# Substitutions in a nanobody directed at a NifU N-terminal domain

The binder covers a surface of helices and strands on a bacterial NIF system FeS cluster assembly NifU N-terminal domain-containing protein. Both the structures and the binding effects described here come from computation, not experiment.

Target sequence: MNLEKSKKRIAKRVKMSRQGYPEITIEYFGKAAGCADGVSVKFCLEEGAEIQEQRFSSVIDAREDEAIQSAMVKIIERSEAMSVVQIEGVTAVG

Starting nanobody: QVQLQESGGGSVQPGGSLTLSCAASGYIFRVLHMGWFRQAPGKENEGVAAITDDGDITTYADSVKGRFTISRDNAKDTVYLRMNSLKPEDTAIYYCASLRGTSLGARSVFYWGQGTQVTVSS

The two are predicted to dock like this:
């Protein structure tokens, strides 16, 4: 799946997200706000369940990384998540 | 985080066979393309085989084509490398890896496994 199609599908799922489980949380990380060195995708099956996490690293910007964006679309669609939450911006990390 | 653990390595005589296994943990294993890489003493890491997340497409290095077979069982979260007609040149540490695509270059790797030794000698 190409980059732009992947980004649009993710944005649609975030916009149309409904409260409930399973829940996916997307958070980009980086040393600076202008570039995401990676992304964390957290999955929670039901209220109170243990959170599972998948991280992807990028040598460019994870938000513009076609392999990462495509993988995230597959995670969202195959998990049948009710809720898809994207944390705004790029979280600063050490 | 996806964790990858190889097994099935060992010593075998030339012409012999081995099957390597790579057990993956984590909810999303079946969304990842997977592959095998190897590093022989004094040599650079080289891609051996890759397989798509659904198993439909495989890629092989020319040096192993026709002798090695990559496969996956998504119900068991496991990737296999069946190695036939082994040669001394196949001696290396073999690494399972999750991949960005089915390219055999090291830049396609998201995560490396721990490695398992394969020795083909005498």
């Amino acid at each position: 799946m190409n980059l732009e199609k992947s980004k649009k599908r993710i944005a649609k799922r975030v916009k149309m997200s409904r409260q409930g489980y399973p829940e996916i949380t997307i958070e980009y990380f980086g040393k600076a706000a202008g570039c995401a060195d990676g992304v964390s995708v957290k999955f929670c099956l039901e209220e109170g369940a243990e959170i599972q996490e998948q991280r992807f690293s990028s040598v460019i910007d994870a938000r513009e990384d076609e392999a990462i964006q495509s993988a995230m679309v597959k995670i969202i669609e195959r998990s049948e998540a009710m809720s898809v939450v994207q944390i705004e911006g790029v979280t600063a990390v050490g | 985080q996806v964790q990858l653990q190889e097994s099935g390595g060992g010593s075998v005589q030339p012409g012999g066979s081995l099957t390597l296994s790579c057990a993956a943990s984590g909810y999303i294993f079946r969304v990842l393309h997977m592959g095998w890489f190897r590093q022989a003493p004094g040599k650079e890491n080289e891609g051996v085989a890759a397989i798509t997340d659904d198993g439909d497409i495989t890629t092989y290095a020319d040096s192993v084509k026709g002798r090695f077979t990559i496969s996956r069982d998504n119900a068991k979260d496991t990737v296999y490398l069946r190695m036939n007609s082994l040669k001394p040149e196949d001696t290396a540490i073999y690494y399972c890896a999750s991949l960005r695509g089915t390219s055999l270059g090291a830049r396609s790797v998201f995560y490396w496994g721990q490695g398992t030794q394969v020795t083909v000698s005498s």

Numbering is sequential along each chain, with no antibody scheme. On the target, strands supply F43 and Q52 through S57, helices supply A67, I68, A71, K74, I75, R78 and S79, and loops supply L45 and D65. Each trial alters the parent sequence, the best binder so far, and is compared with it.

## Trial 1: R30D and F110K

R30 in CDR1 has a backbone hydrogen bond with target R78, and F110 in CDR3 rests against target F56 and I68. The predicted outcome is a loss of affinity, and the parent sequence stays. No reliable pose emerges; lysine may be unsuited to that nonpolar patch.

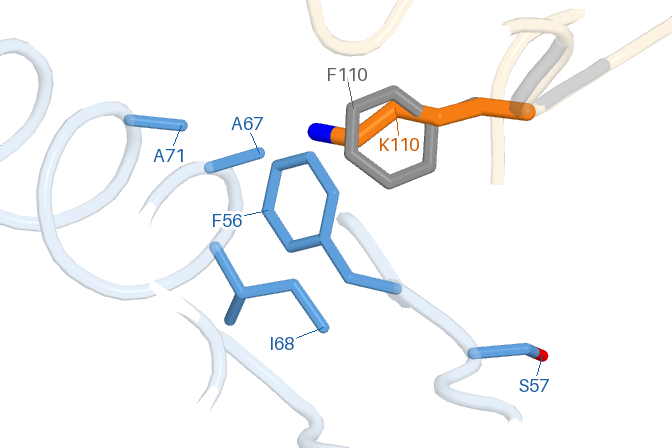
F110K, overlaid on the parent pose near target F56 and I68, with the old side chain gray, the new one orange and target residues blue. These views use one predicted model apiece and draw its polar contacts as dashes; a bond that most other predictions lack is treated as absent in the text.

## Trial 2: L32I and F110L

L32 in CDR1 grazes target F56, which F110 contacts along with I68. The pair pushes predicted binding downward and is dropped. The variant cannot be placed with confidence. Both new residues are hydrophobic, so shape may matter as well.

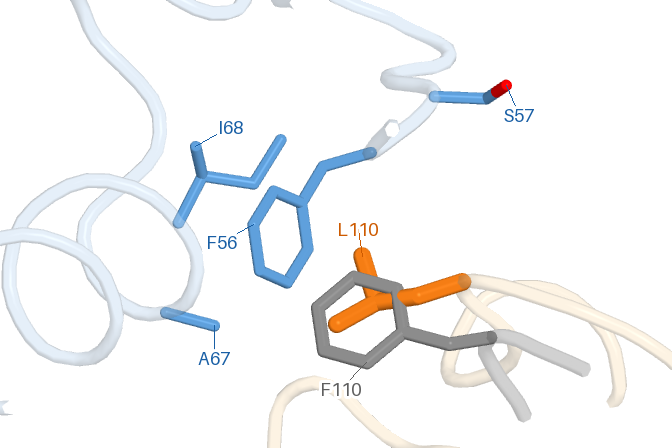
F110L beside target F56, S57, A67 and I68.

## Trial 3: Y27W, D53P and F110L

Y27 in CDR1 lies against target F43 and Q52, D53 in CDR2 forms salt bridges with target K74 and R78, and F110 meets target F56 and I68. With these substitutions, computed binding goes down, so none is kept. The pose is uncertain. Proline cannot form the salt bridges, but any of the three could be responsible.

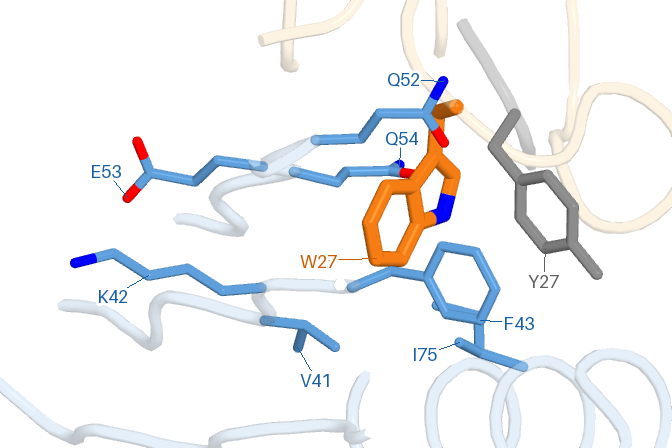
Y27W near target F43, Q52, Q54 and I75.

## Trial 4: L32W and R100M

L32 lightly touches target F56, while R100 in CDR3 pairs with target D65 and leans on A67. A loss of affinity is predicted, and the parent sequence stands. No dependable pose results. Methionine lacks the charge to pair with D65, and tryptophan may crowd position 32.

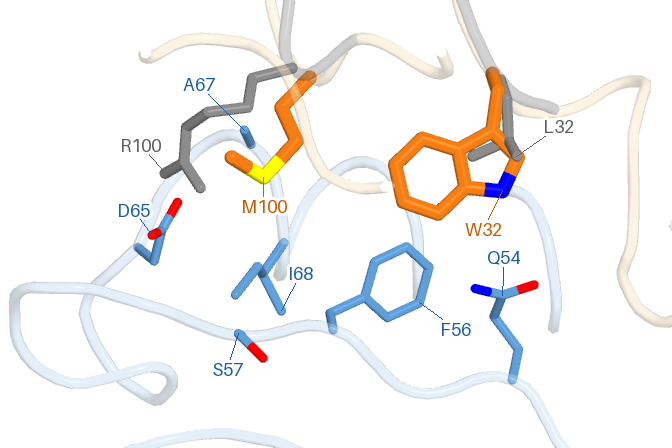
R100M and L32W, overlaid on the parent pose near target F56, D65 and A67.

## Trial 5: V31Q and H33M

In CDR1, V31 nestles against target K74, I75 and R78, and H33 just reaches K74. These substitutions lower modelled binding and are discarded. The placement is unresolved, though a longer, polar glutamine plausibly fits poorly against the helix.

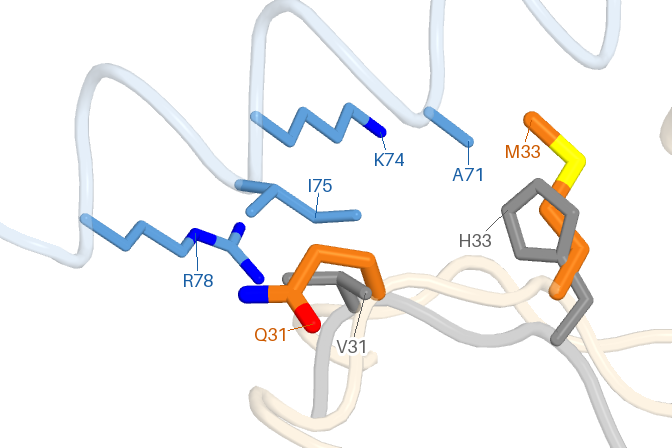
V31Q and H33M beside target A71, K74, I75 and R78.

## Trial 6: I28V and F110W

I28 in CDR1 contacts target Q54 and I75, and F110 contacts target F56 and I68. When both are replaced, predicted binding rises sharply, and the variant becomes the parent sequence.

V28 and W110 keep those contacts. V28 adds target F43, while W110 adds target A67 and a hydrogen bond to the S57 backbone. Binder V2 gains a backbone hydrogen bond with target Q54, and binder Y27 reaches target L45. Tryptophan offers a broader ring and an NH donor that phenylalanine lacks, which may help, although the gain belongs to the pair.

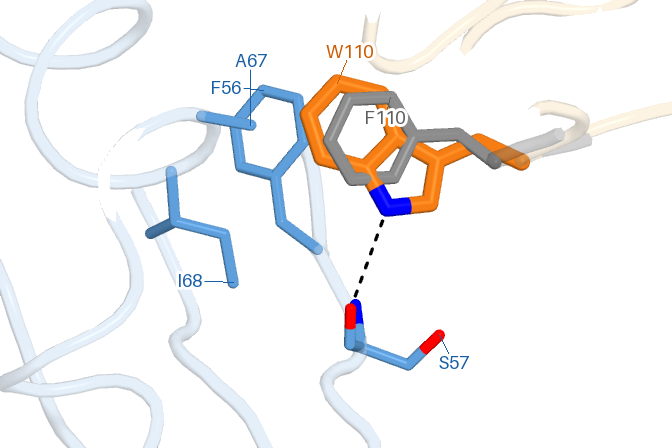
F110W beside target F56, S57, A67 and I68.

## Trial 7: Y27R and D53N

Y27 now touches target F43, L45 and S79 and has a backbone hydrogen bond with Q52; D53 bridges to target K74 and R78. The prediction is a large loss of affinity, leaving the parent sequence in place. No credible pose is found. Adding a positive charge and removing a negative one probably disfavors this basic helix.

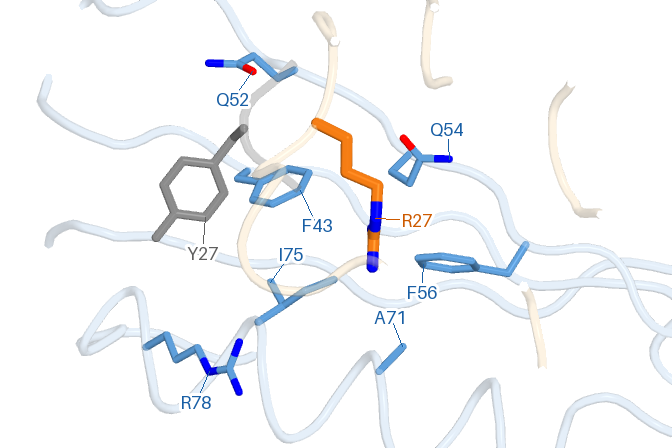
Y27R, overlaid on the parent pose near target F43, Q52, I75 and R78.

## Trial 8: R30E and V31D

R30 has its backbone hydrogen bond with target R78, and V31 sits against target K74 and I75. The pair drives expected binding steeply downward and is rejected. The pose is undetermined. Acids might seem to suit a basic helix, but aspartate beside I75 may cost more than charge pairing returns.

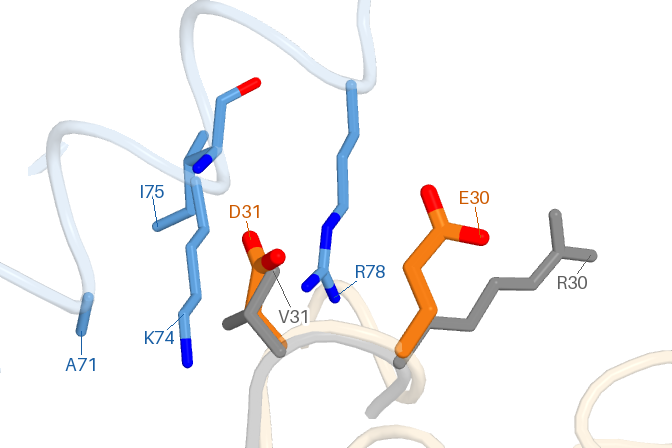
V31D and R30E, overlaid on the parent pose near target K74, I75 and R78.

## Trial 9: G26N and D53W

G26 in CDR1 skims target Q52, and D53 pairs with target K74 and R78. With these changes, computed binding falls sharply, and neither is retained.

N26 hydrogen-bonds to the target E53 backbone, W53 lies against K74 and R78, and binder L32 settles onto target F56. However, the salt bridges disappear, as do backbone hydrogen bonds from binder Q1 and V2 and the Y27 contact with target L45. The new contacts apparently fail to compensate.

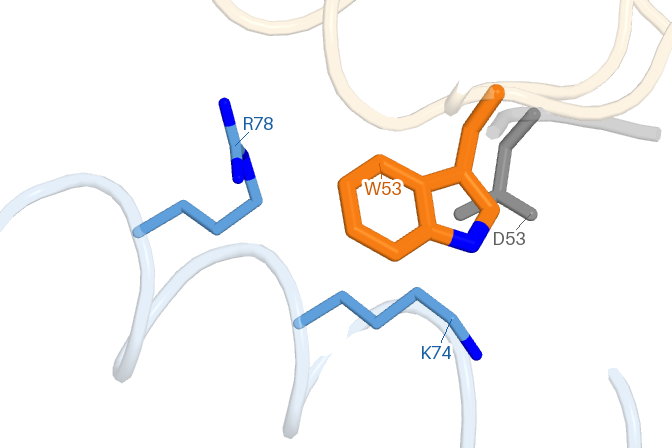
D53W beside target K74 and R78.

## Trial 10: S108N and Y111N

In CDR3, S108 has no stable target contact, while Y111 hydrogen-bonds to target Q54 and the R55 backbone. The predicted outcome is a gain of affinity, and both substitutions carry forward.

N108 remains uninvolved, and N111 keeps only the Q54 bond. Binder Q1 and L32 gain contacts with target R55 and F56, respectively, while V28 loses target F43. A smaller residue at 111 may let its neighbors settle, but the contacts offer no clear explanation.

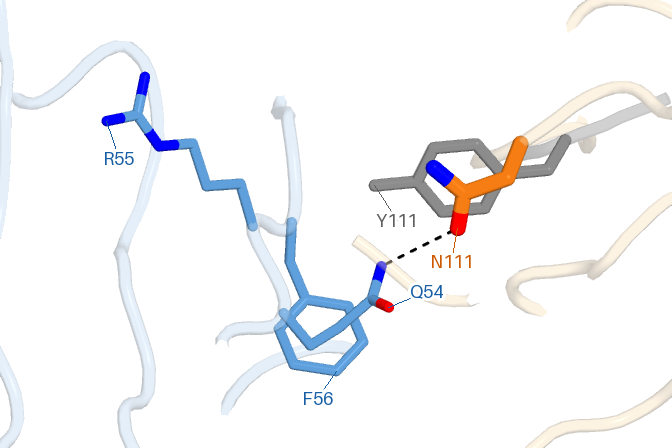
Y111N beside target Q54, R55 and F56.

## Trial 11: Y27E and D53Q

Y27 touches target F43 and S79 and has backbone-mediated hydrogen bonds with Q52 and S79; D53 retains both salt bridges. The substitutions push modelled binding far down and are set aside. E27 only brushes Q52, and Q53 touches K74 without charge pairing. Although binder V28 regains target F43, the lost ring and salt bridges probably matter more.

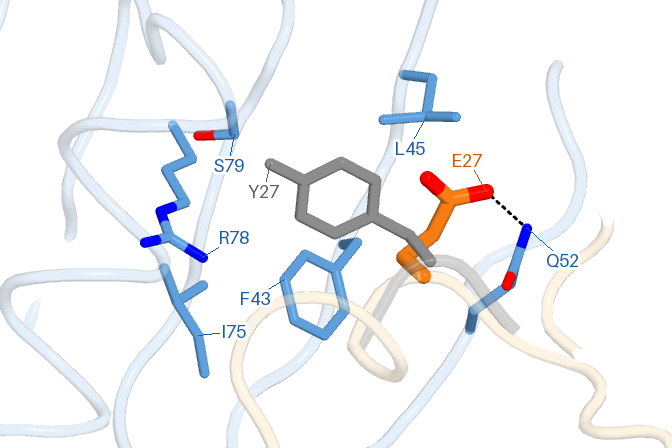
Y27E near target F43, Q52, R78 and S79.

## Trial 12: V31I and W110K

V31 rests on target K74 and I75, while W110 covers target F56, A67 and I68 and bonds to the S57 backbone. If both are changed, predicted binding drops greatly, so the parent sequence remains. No trustworthy pose emerges. As in trial 1, lysine may be mismatched with the nonpolar patch, though V31I could also contribute.

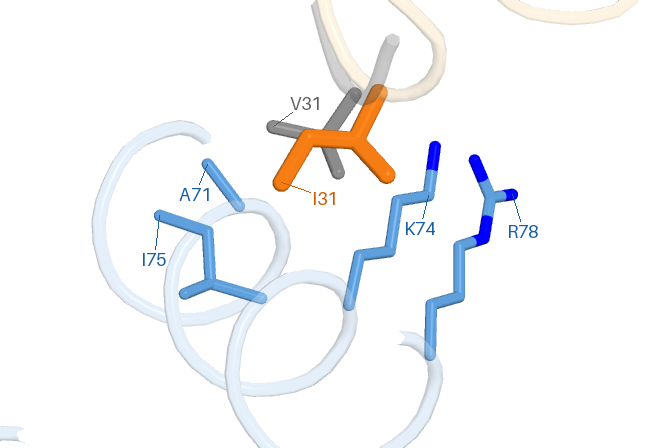
V31I, overlaid on the parent pose near target K74, I75 and R78.

## Trial 13: G26Y and Y27I

G26 is in marginal contact with target Q52, and Y27 engages target F43, Q52 and S79. The computed outcome is a loss of affinity, and the pair is dropped. Y26 reaches target F43, and I27 contacts target F43, Q52 and I75, but binder Q1 and V2 lose hydrogen bonds to target E53, Q54 and R55. Bulk at 26 may dislodge the binder's N terminus, as asparagine may have done in trial 9.

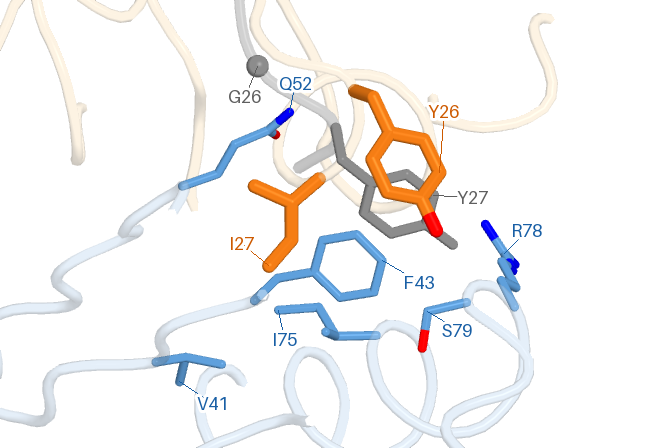
Y27I and G26Y near target F43, Q52 and I75.

## Trial 14: G26A and I57T

G26 grazes target Q52, and binder I57 in CDR2 makes no lasting contact. The pair moves predicted binding upward and joins the parent sequence.

A26 still only grazes Q52, and T57 stays off the target. The backbone pairing with target E53 passes from binder Q1 to V2, while the Q1 contact with target R55 and the V2 bond with target Q54 are lost. Alanine may stiffen the loop without crowding it, but the contacts leave the gain unexplained.

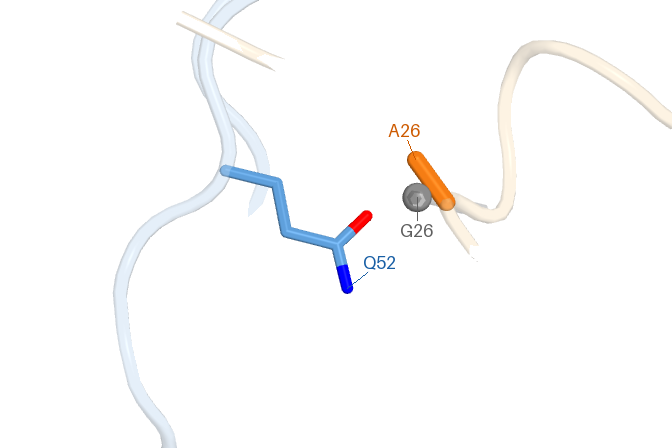
G26A beside target Q52.

## Trial 15: V28I and T52S

V28 lies against target F43, Q54 and I75, and binder T52 in CDR2 has no persistent contact. With these substitutions, expected binding stays about level, and the parent sequence is retained. I28 touches the same residues and S52 remains disengaged, suggesting that position 28 accepts either branched side chain.

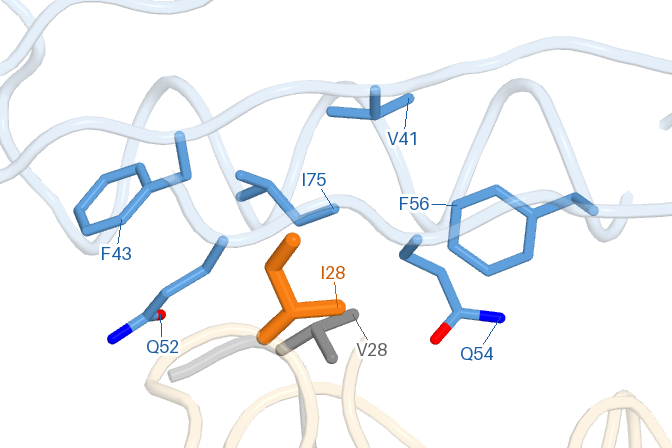
V28I near target F43, Q54 and I75.

## Trial 16: R30I, G101N and S103G

R30 by now scarcely reaches target R78, and G101 and S103 in CDR3 have no stable contacts. A gain of affinity is predicted, and all three are adopted.

None of the new residues steadily touches the target. Binder V2, S25 and A26 gain contacts with target E53, Q52 and F43, respectively, while Y27 loses hydrogen bonds with target Q52, R78 and S79. The effect appears indirect, perhaps through loop shape or the removal of a positive charge near R78.

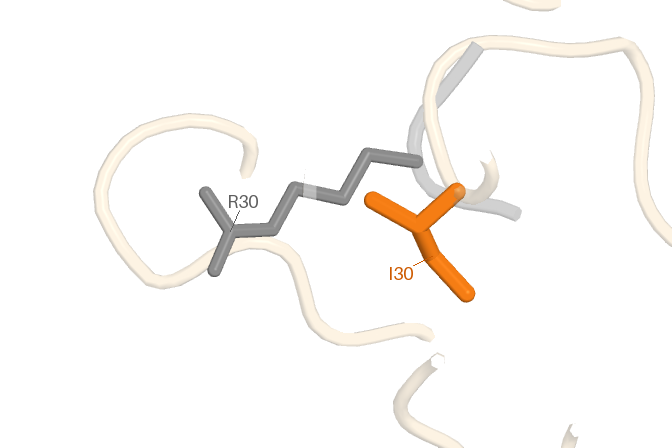
R30I, with no target residue close enough to draw.

## Trial 17: A26G and R100G

A26 now sits against target F43 and Q52, and R100 pairs with target D65 and touches A67. The substitutions send modelled binding sharply downward and are not kept.

The pose shifts, with G26 and G100 only skimming Q52 and A67, respectively. Binder Q1 and V2 revert to earlier hydrogen bonds, and V2 loses its hold on target Q52 and E53. The missing salt bridge and two more flexible loops are plausible causes.

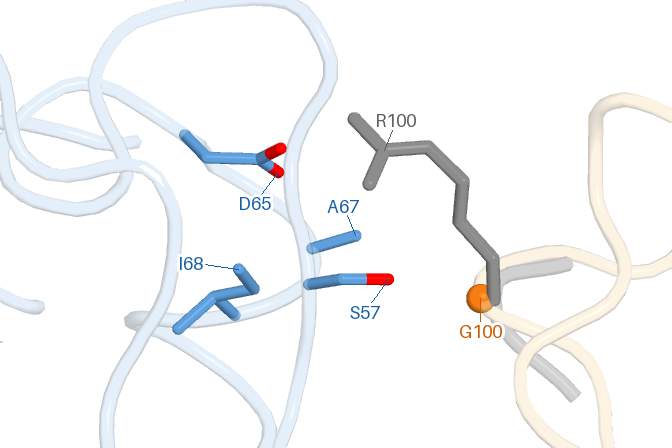
R100G near target D65, A67 and I68.

## Trial 18: F29T and D53Y

F29 in CDR1 sits among target V41, F43, Q52, Q54 and I75, while D53 touches and forms a salt bridge with target K74. When both are replaced, computed binding falls steeply, and the parent sequence stays.

T29 merely brushes Q54, and Y53 touches K74 without charge pairing. Binder V2, A26 and V28 also lose contacts. Threonine is probably too small to fill the space between strands and helix.

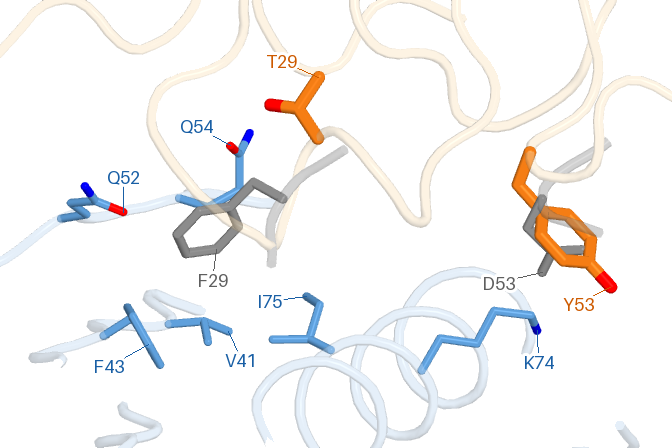
F29T and D53Y near target V41, F43, Q54, K74 and I75.

## Final design and target preferences

The best design comes from trial 16 and carries G26A, I28V, R30I, I57T, G101N, S103G, S108N, F110W and Y111N. Its interface is confidently modelled, and its predicted binding is far better than at the start.

Final nanobody: QVQLQESGGGSVQPGGSLTLSCAASAYVFIVLHMGWFRQAPGKENEGVAAITDDGDTTTYADSVKGRFTISRDNAKDTVYLRMNSLKPEDTAIYYCASLRNTGLGARNVWNWGQGTQVTVSS

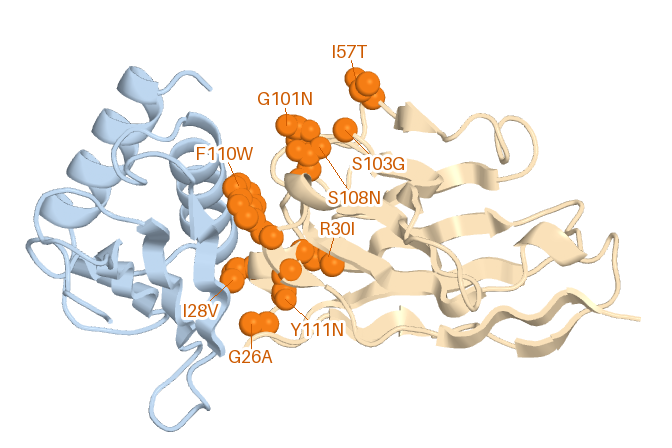
The final complex, with the target pale blue, the binder pale orange and side chains that differ from the start as orange spheres.

Because substitutions came in groups, preferences at single positions are inferences. The predictions favor hydrophobic coverage of two target patches. Around target F43 and I75, they favor binder aromatics at 27 and 29, alanine at 26, valine or isoleucine at 28, and valine at 31. Around target F56, A67 and I68, they favor tryptophan at binder 110, which also bonds to the S57 backbone, with L32 alongside.

Polar contacts complete the interface: binder D53 pairs with target K74, binder R100 with target D65, and binder framework D77 with target R78. The N terminus runs along target Q52 to Q54, where asparagine suffices at binder 111. The predictions disfavor removing the charge at binder 53 or 100, adding bulk at 26, placing charged or polar residues at 27, 29 or 31, and putting lysine or leucine at 110.